# Substitutions in a nanobody against a bacterial DUF488 domain-containing protein

The target is a bacterial DUF488 domain-containing protein: MPIKTKRWVVPAEPDDGLRVLICRYRPRGVTKAKETWDVWMRDLAPSPELFDAFYGKGQTPITLDAYRERYMSEMQAQQEKIAELAARVDRGETVTLLCSKDCILEQVCHRTLLAELIEAARKR

The starting nanobody, numbered sequentially along the chain: QLQLVESGGGLVQAGGSMRLSCAASGTIGIYIMGWHRQAPGKQRELVAKIAVTLTEYDDSVKGRFTISRDNTKNTVYLQMNSLKVEDTAVYYCAAADPYYGDYDYWGQGTQVTVSS

Predicted starting complex, target first:
Amino acid sequence: MPIKTKRWVVPAEPDDGLRVLICRYRPRGVTKAKETWDVWMRDLAPSPELFDAFYGKGQTPITLDAYRERYMSEMQAQQEKIAELAARVDRGETVTLLCSKDCILEQVCHRTLLAELIEAARKR
Amino acid sequence: QLQLVESGGGLVQAGGSMRLSCAASGTIGIYIMGWHRQAPGKQRELVAKIAVTLTEYDDSVKGRFTISRDNTKNTVYLQMNSLKVEDTAVYYCAAADPYYGDYDYWGQGTQVTVSS
Repeated sequence: MPIKTKRWVVPAEPDDGLRVLICRYRPRGVTKAKETWDVWMRDLAPSPELFDAFYGKGQTPITLDAYRERYMSEMQAQQEKIAELAARVDRGETVTLLCSKDCILEQVCHRTLLAELIEAARKR
Repeated sequence: QLQLVESGGGLVQAGGSMRLSCAASGTIGIYIMGWHRQAPGKQRELVAKIAVTLTEYDDSVKGRFTISRDNTKNTVYLQMNSLKVEDTAVYYCAAADPYYGDYDYWGQGTQVTVSS
């Protein structure tokens, strides 16, 4: 299982490999010593503008499909990071993507879309 | 700052129905709204949540419970049908910041007791 997805609060397992936090904002109340992630790649999270558009902050909420399409478009600017993670997986490493504490539905949490992008970038 | 007050709990026979309400002191549309429950001696557990148009339910209540909200009234509802004795608990309304997923605001709870 080369690409795993979890909420960051789920305990680390020995086979998680590289644990990558993909939240826009650093989790509150976590000291550096208590961090369970190896690296934080905030740019792999939806932009604040996209998040606000989905939740309807200051605007009419966009649809889930539009949210997903915009996330995929935003990730075009992150191809270098996605390729780096794909190369790790191609070398036999496991990558575990860590999203926010209480993601409402897998469809809103970008971790599954990002896992698909990493898989698609693999050369095998 | 956001205050949440639950109502509608009480005693109901197994197989019956009950609707809980959660009145908020302010705008709720931008939050993840959740109903949680805690039975005696057990940990508090999420039962149902709603964000924007999306809902999610714990497997134990799927098909029986429905969460909804009315943003114009700043109110969240939990319609509970086909109630079981196992549903007996204190039910809490809570609101989470969608950026962090932390439930920062909690009501005081309303008791639901399901008798056989």

The structures and the direction of every change in binding are computed predictions, unconfirmed by measurement.

## Y100D

Y100D, in CDR3, gives a predicted loss against the starting design. The tyrosine lies against target Y25 and R28. Aspartate forms a salt bridge with R28 and a backbone hydrogen bond with target K101, but leaves Y25. The polar contacts apparently cannot replace the ring's packing, so the starting design remains the baseline.

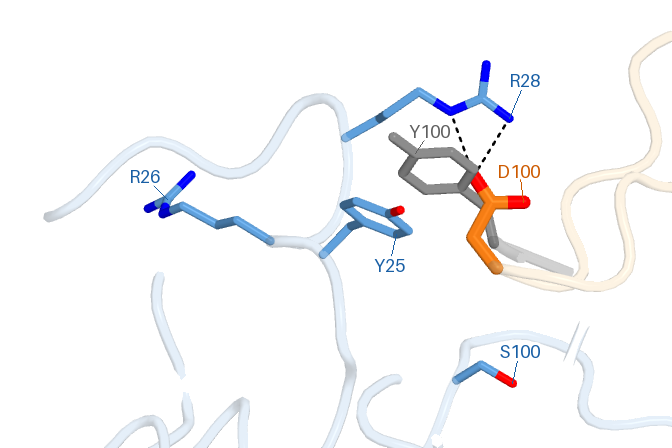
Y100D beside target Y25, R26 and R28, with the old side chain gray, the new one orange and the target blue. Only one of the repeated predictions is pictured each time, with dashes for its possible hydrogen bonds; the discussion ignores those that don't recur across predictions.

## Y99R

With Y99R, one position earlier in CDR3, the modelled interaction gets stronger. Arginine keeps the tyrosine's packing against target Y25 and F51 and gives up its hydrogen bond to target D52. No new salt bridge appears, and the contacts do not explain the gain. R99 joins the baseline.

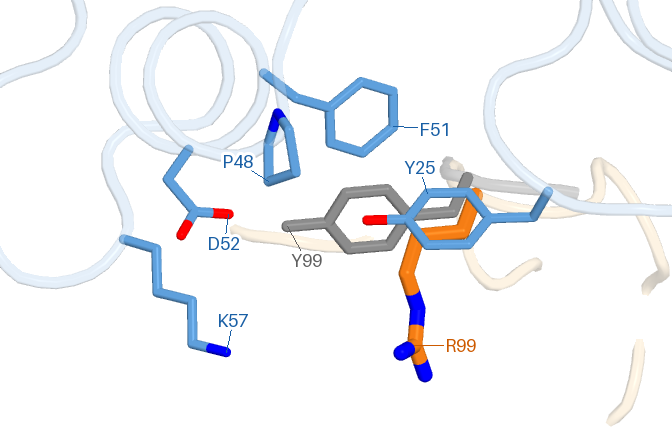
Y99R with target Y25, F51 and D52.

## L54I+Y100K

L54I+Y100K leaves predicted binding about where it was. In CDR2, isoleucine trades the leucine's contacts with target F54 and I104 for L64, L105 and Q107. In CDR3, lysine loses target Y25 and rests against R28, placing like charges together. Binder K49 also loses its salt bridge to target D102. Opposing effects may cancel here, and neither substitution is kept.

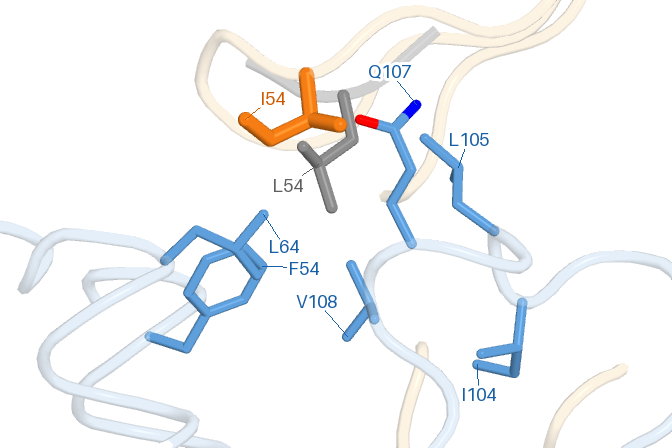
L54I among target F54, L64, I104, L105 and Q107.

## A96S+P98Y

The CDR3 pair A96S+P98Y is computed to be favorable. Serine reaches target C103, where alanine had no consistent contact. Tyrosine retains the proline's contacts with target F51 and Y55, and adds packing and a hydrogen bond with D52. A ring tipped with a hydroxyl plausibly suits this aromatic patch with an acidic edge, though the credit cannot be divided between the substitutions.

Elsewhere, binder I32 meets target Y55 and the backbone of binder T55 bonds to target Q107, while binder K49 loses its salt bridge. Both substitutions carry forward.

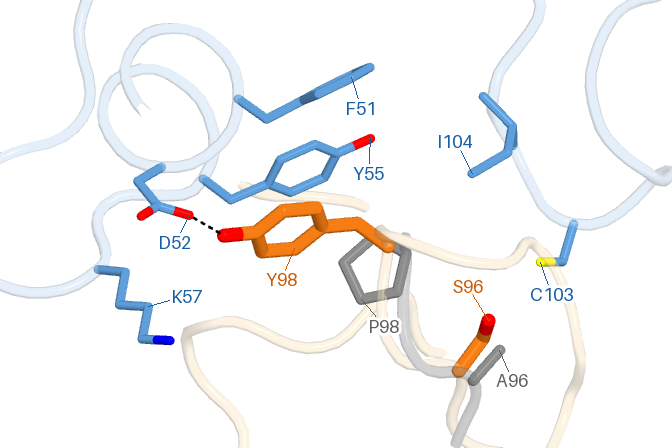
A96S+P98Y with target F51, D52, Y55 and C103.

## Y103W

Y103W brings a predicted gain. Both the old and new CDR3 rings sit against target C103, and the neighboring binder D102 now also packs against target K101. The larger indole may fill this spot better and help settle the loop. W103 becomes part of the baseline.

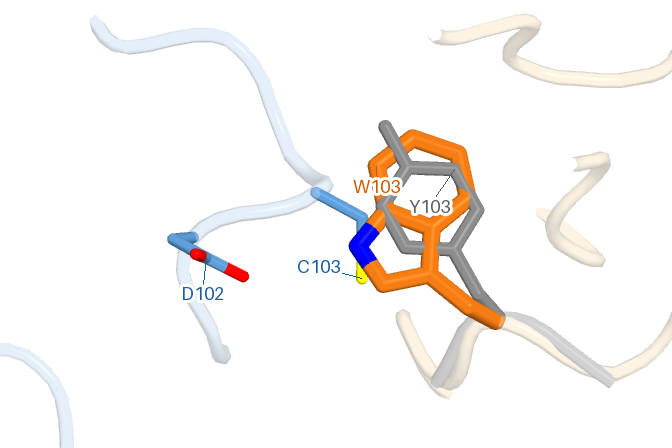
Y103W next to target D102 and C103.

## Y98R+Y100W

For Y98R+Y100W, the predicted effect is strongly negative. In the baseline, binder Y98 engages target F51, D52 and Y55, while binder Y100 covers target Y25 and R28. The mutant cannot be placed reliably on the target, so its contacts are unknown. Disturbing both aromatic sites at once may be too much, and both tyrosines stay.

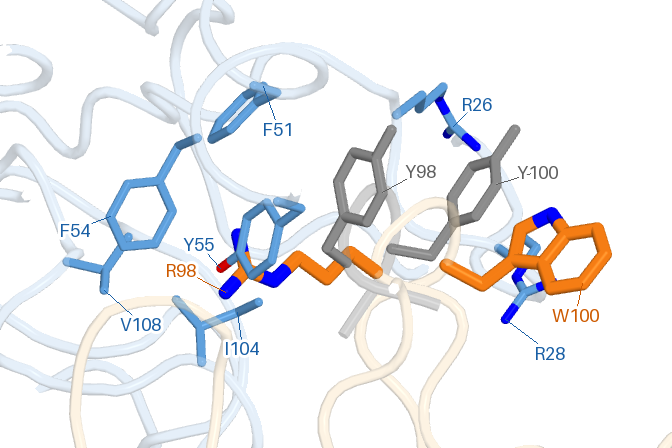
Y98R+Y100W laid onto the baseline pose, near target R26, R28, F51 and Y55.

## L54G+Y98P

The modelled interaction gets much weaker with L54G+Y98P, and no trustworthy binding geometry emerges. Glycine removes the side chain that lay against target F54, L64 and Q107, and proline lacks the hydroxyl that bonded to target D52. Weakening CDR2 and CDR3 together is a likely cause. The baseline stands.

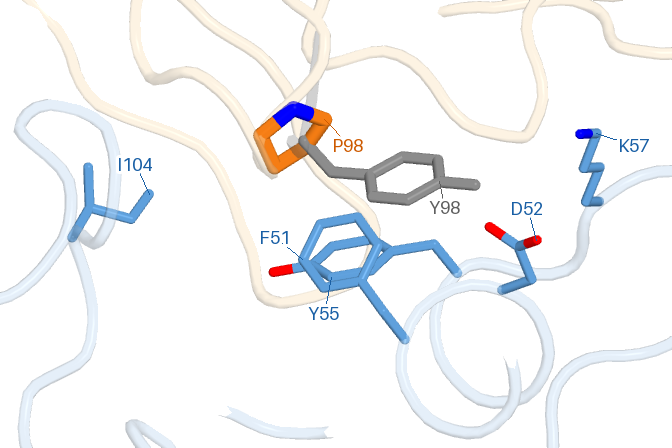
Y98P with target F51, D52 and Y55.

## E56S+Y98P

E56S+Y98P is computed to be unfavorable. Binder E56, in CDR2, lies along target L105, E106 and Q107, hydrogen bonding to the backbone of the latter two and to the Q107 side chain. Serine holds no lasting contact there. Proline still touches target F51 and Y55 but loses D52.

The nanobody also shifts: its I32 leaves target Y55, C103 and I104, its K49 and A51 meet target I104, and K49 regains the salt bridge to target D102. The mutant is set aside.

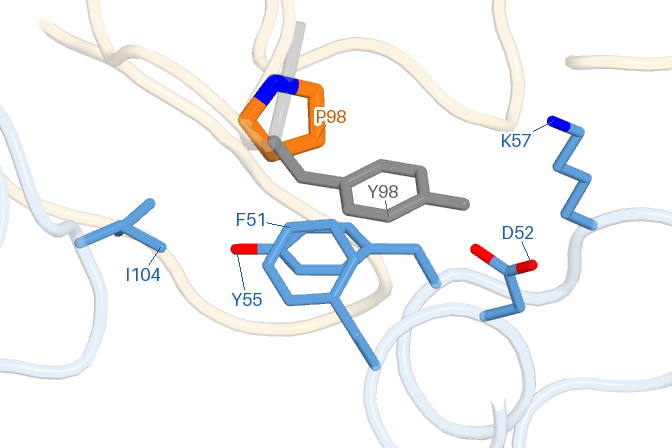
Y98P near target F51, D52, Y55 and I104.

## E56S

On its own, E56S produces a large predicted loss. Serine only grazes target L105 and is probably too short to reach the groups that donate hydrogen bonds to the glutamate. Binder I32, K49 and L54 also lose contacts with target C103, D102 and L64, respectively.

The penalty is larger than with Y98P alongside, perhaps because that mutant's shifted pose offered some compensation. The baseline keeps E56.

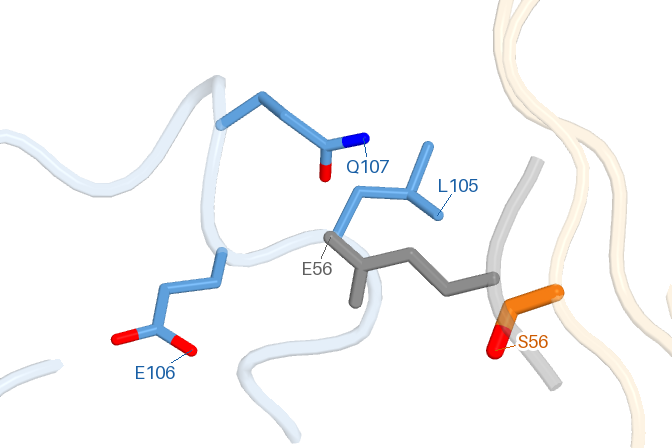
E56S beside target L105, E106 and Q107.

## L54H+R99I

L54H+R99I has a strongly negative predicted effect. Histidine puts a polar ring where leucine met target F54, L64 and Q107, a largely hydrophobic surface. Isoleucine replaces the long arginine on target Y25 with a short, branched chain. Either could fit poorly, but the modelled complex is too uncertain to say which, and neither is retained.

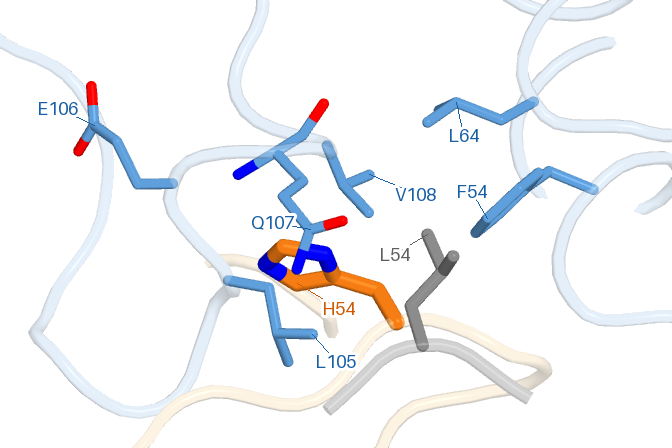
L54H laid onto the baseline pose, among target F54, L64, L105 and Q107.

## Y98P+Y100D

Combining Y98P+Y100D makes the modelled interaction far weaker. The mutant lacks both the ring that engaged target F51, D52 and Y55 and the ring that covered target Y25 and R28. There is no dependable pose to inspect, but the result fits the idea that CDR3 relies on aromatic packing. The baseline is unchanged.

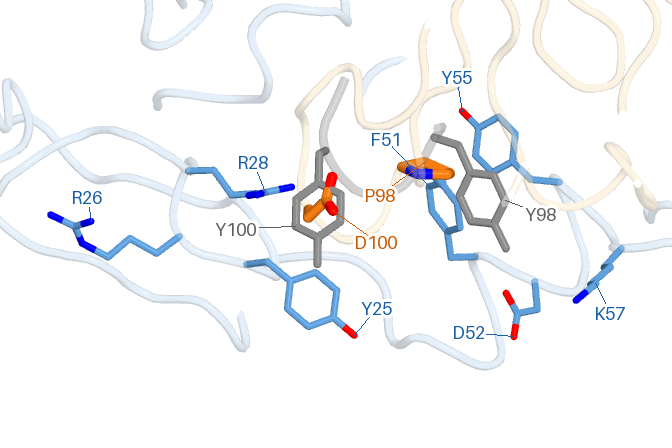
Y98P+Y100D with target Y25, R28, F51, D52 and Y55.

## Y100F+G101F

The predicted effect of Y100F+G101F is positive. Binder F100 still covers target Y25 and R28, so that packing needs no hydroxyl. Binder G101 only brushed target K101, C103 and I104, whereas phenylalanine nestles against F51, S100, C103 and I104. Filling this space with a hydrophobic ring is the likelier source of the gain, although no mutant isolates it.

Binder W103 also gains a hydrogen bond to target D102, while binder I32 and D102 lose packing against target I104 and K101, respectively. Both phenylalanines enter the baseline.

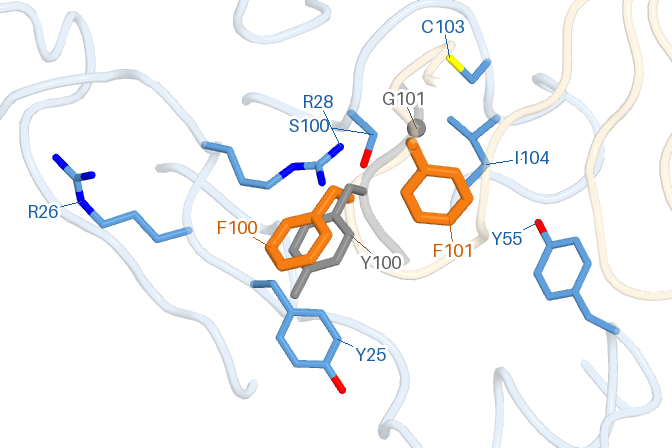
Y100F+G101F with target Y25, R28, S100, C103 and I104.

## F100M

F100M is computed to be highly unfavorable. Methionine holds on to target R28 but loses Y25, suggesting that a flat ring spans the two better than a flexible chain. Aspartate lost Y25 too. So did lysine, with no net predicted cost, but that was in an earlier baseline and alongside L54I, which may have compensated. F100 stays.

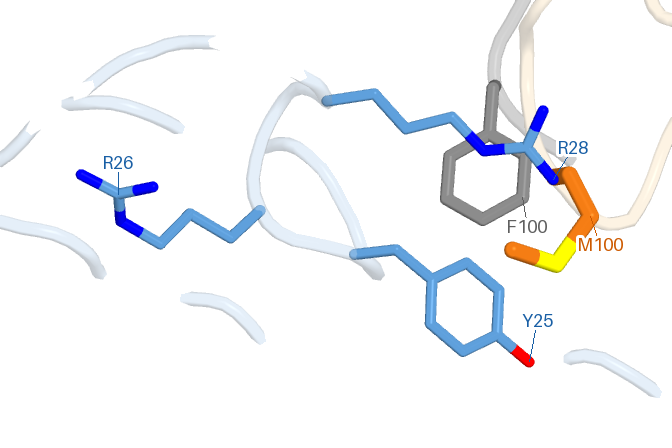
F100M beside target Y25, R26 and R28.

## A51Q

A large predicted loss follows A51Q in CDR2. Alanine touches only target L105; glutamine keeps that contact and adds packing and a hydrogen bond with target Y55. However, binder I32 comes away from target Y55 and C103, and binder framework residue L46 from target D102. The longer side chain seems to make its contacts at the expense of others, so alanine is retained.

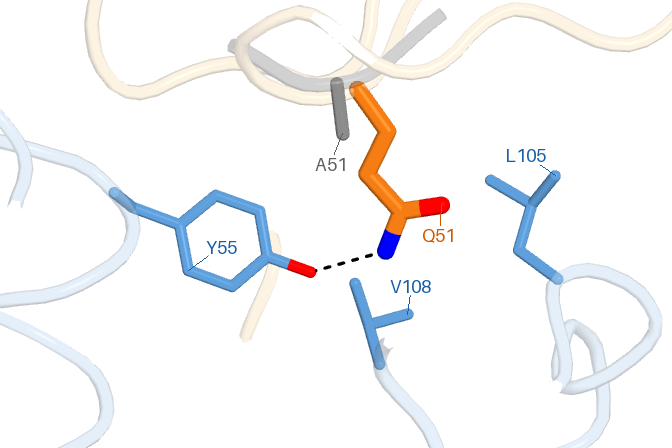
A51Q with target Y55, L105 and V108.

## I30V

I30V, in CDR1, is essentially neutral in the prediction. Valine rests against target K57 just as isoleucine does, so the extra carbon appears to contribute little. The baseline keeps I30.

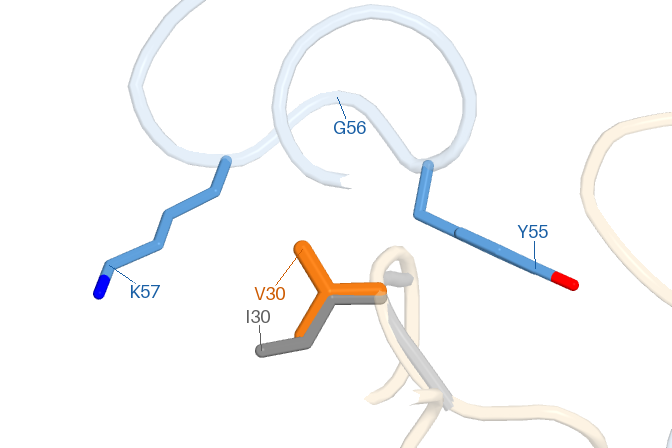
I30V near target Y55, G56 and K57.

## W103Y

With the reversion W103Y, the modelled interaction gets much weaker. Tryptophan packs against target C103 and hydrogen bonds to target D102, whereas tyrosine only skims D102 and I104. Binder K49 recovers its salt bridge to target D102, but binder I32 and L46 lose their contacts with target C103 and D102, respectively. This agrees with the earlier predicted gain from Y103W, and tryptophan stays.

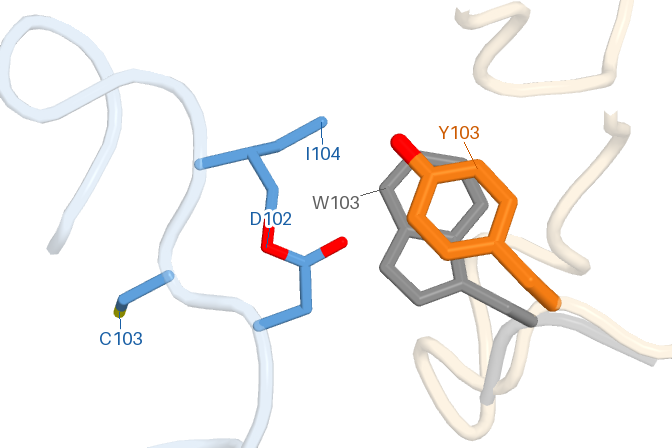
W103Y beside target D102, C103 and I104.

## A96S+P98Y+Y99R+Y100F+G101F+Y103W

These accumulated substitutions, all in CDR3, make the best design of the run, with a large predicted gain over the start and a confidently modelled interface.

Its sequence is: QLQLVESGGGLVQAGGSMRLSCAASGTIGIYIMGWHRQAPGKQRELVAKIAVTLTEYDDSVKGRFTISRDNTKNTVYLQMNSLKVEDTAVYYCAASDYRFFDWDYWGQGTQVTVSS

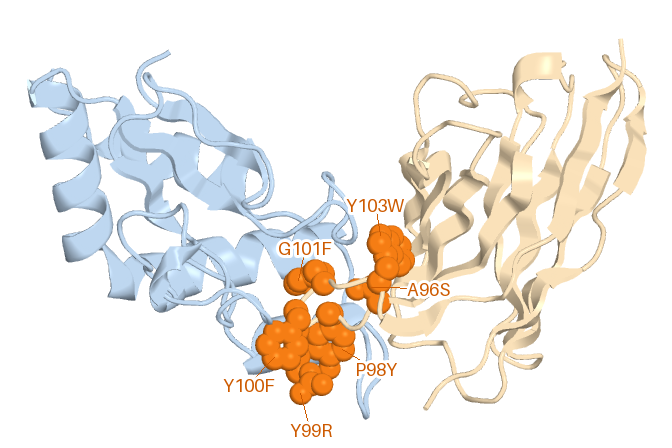
The whole final complex, with the target pale blue, the nanobody pale orange and side chains that differ from the start as orange spheres.

## What the target wants from a binder

The predictions favor an aromatic CDR3. That means tyrosine at 98 for target F51, D52 and Y55, a ring at 100 across target Y25 and R28, phenylalanine at 101 against target F51, C103 and I104, and tryptophan at 103 beside target D102 and C103. Single substitutions support the choices at 100 and 103, as well as arginine at 99, while binder S96, Y98 and F101 are supported only in combinations. Binder D102 and D104 form salt bridges with target R28, though neither is varied.

In CDR2, the predictions favor glutamate at 56 to hydrogen bond with target E106 and Q107, a small residue at 51, and probably an aliphatic one at 54. Position 30 in CDR1 accepts isoleucine or valine.

They argue against shortening binder E56, enlarging A51 or stripping rings from CDR3. An added hydrogen bond or salt bridge is no guarantee of a predicted gain on this surface, particularly when existing packing is lost with it.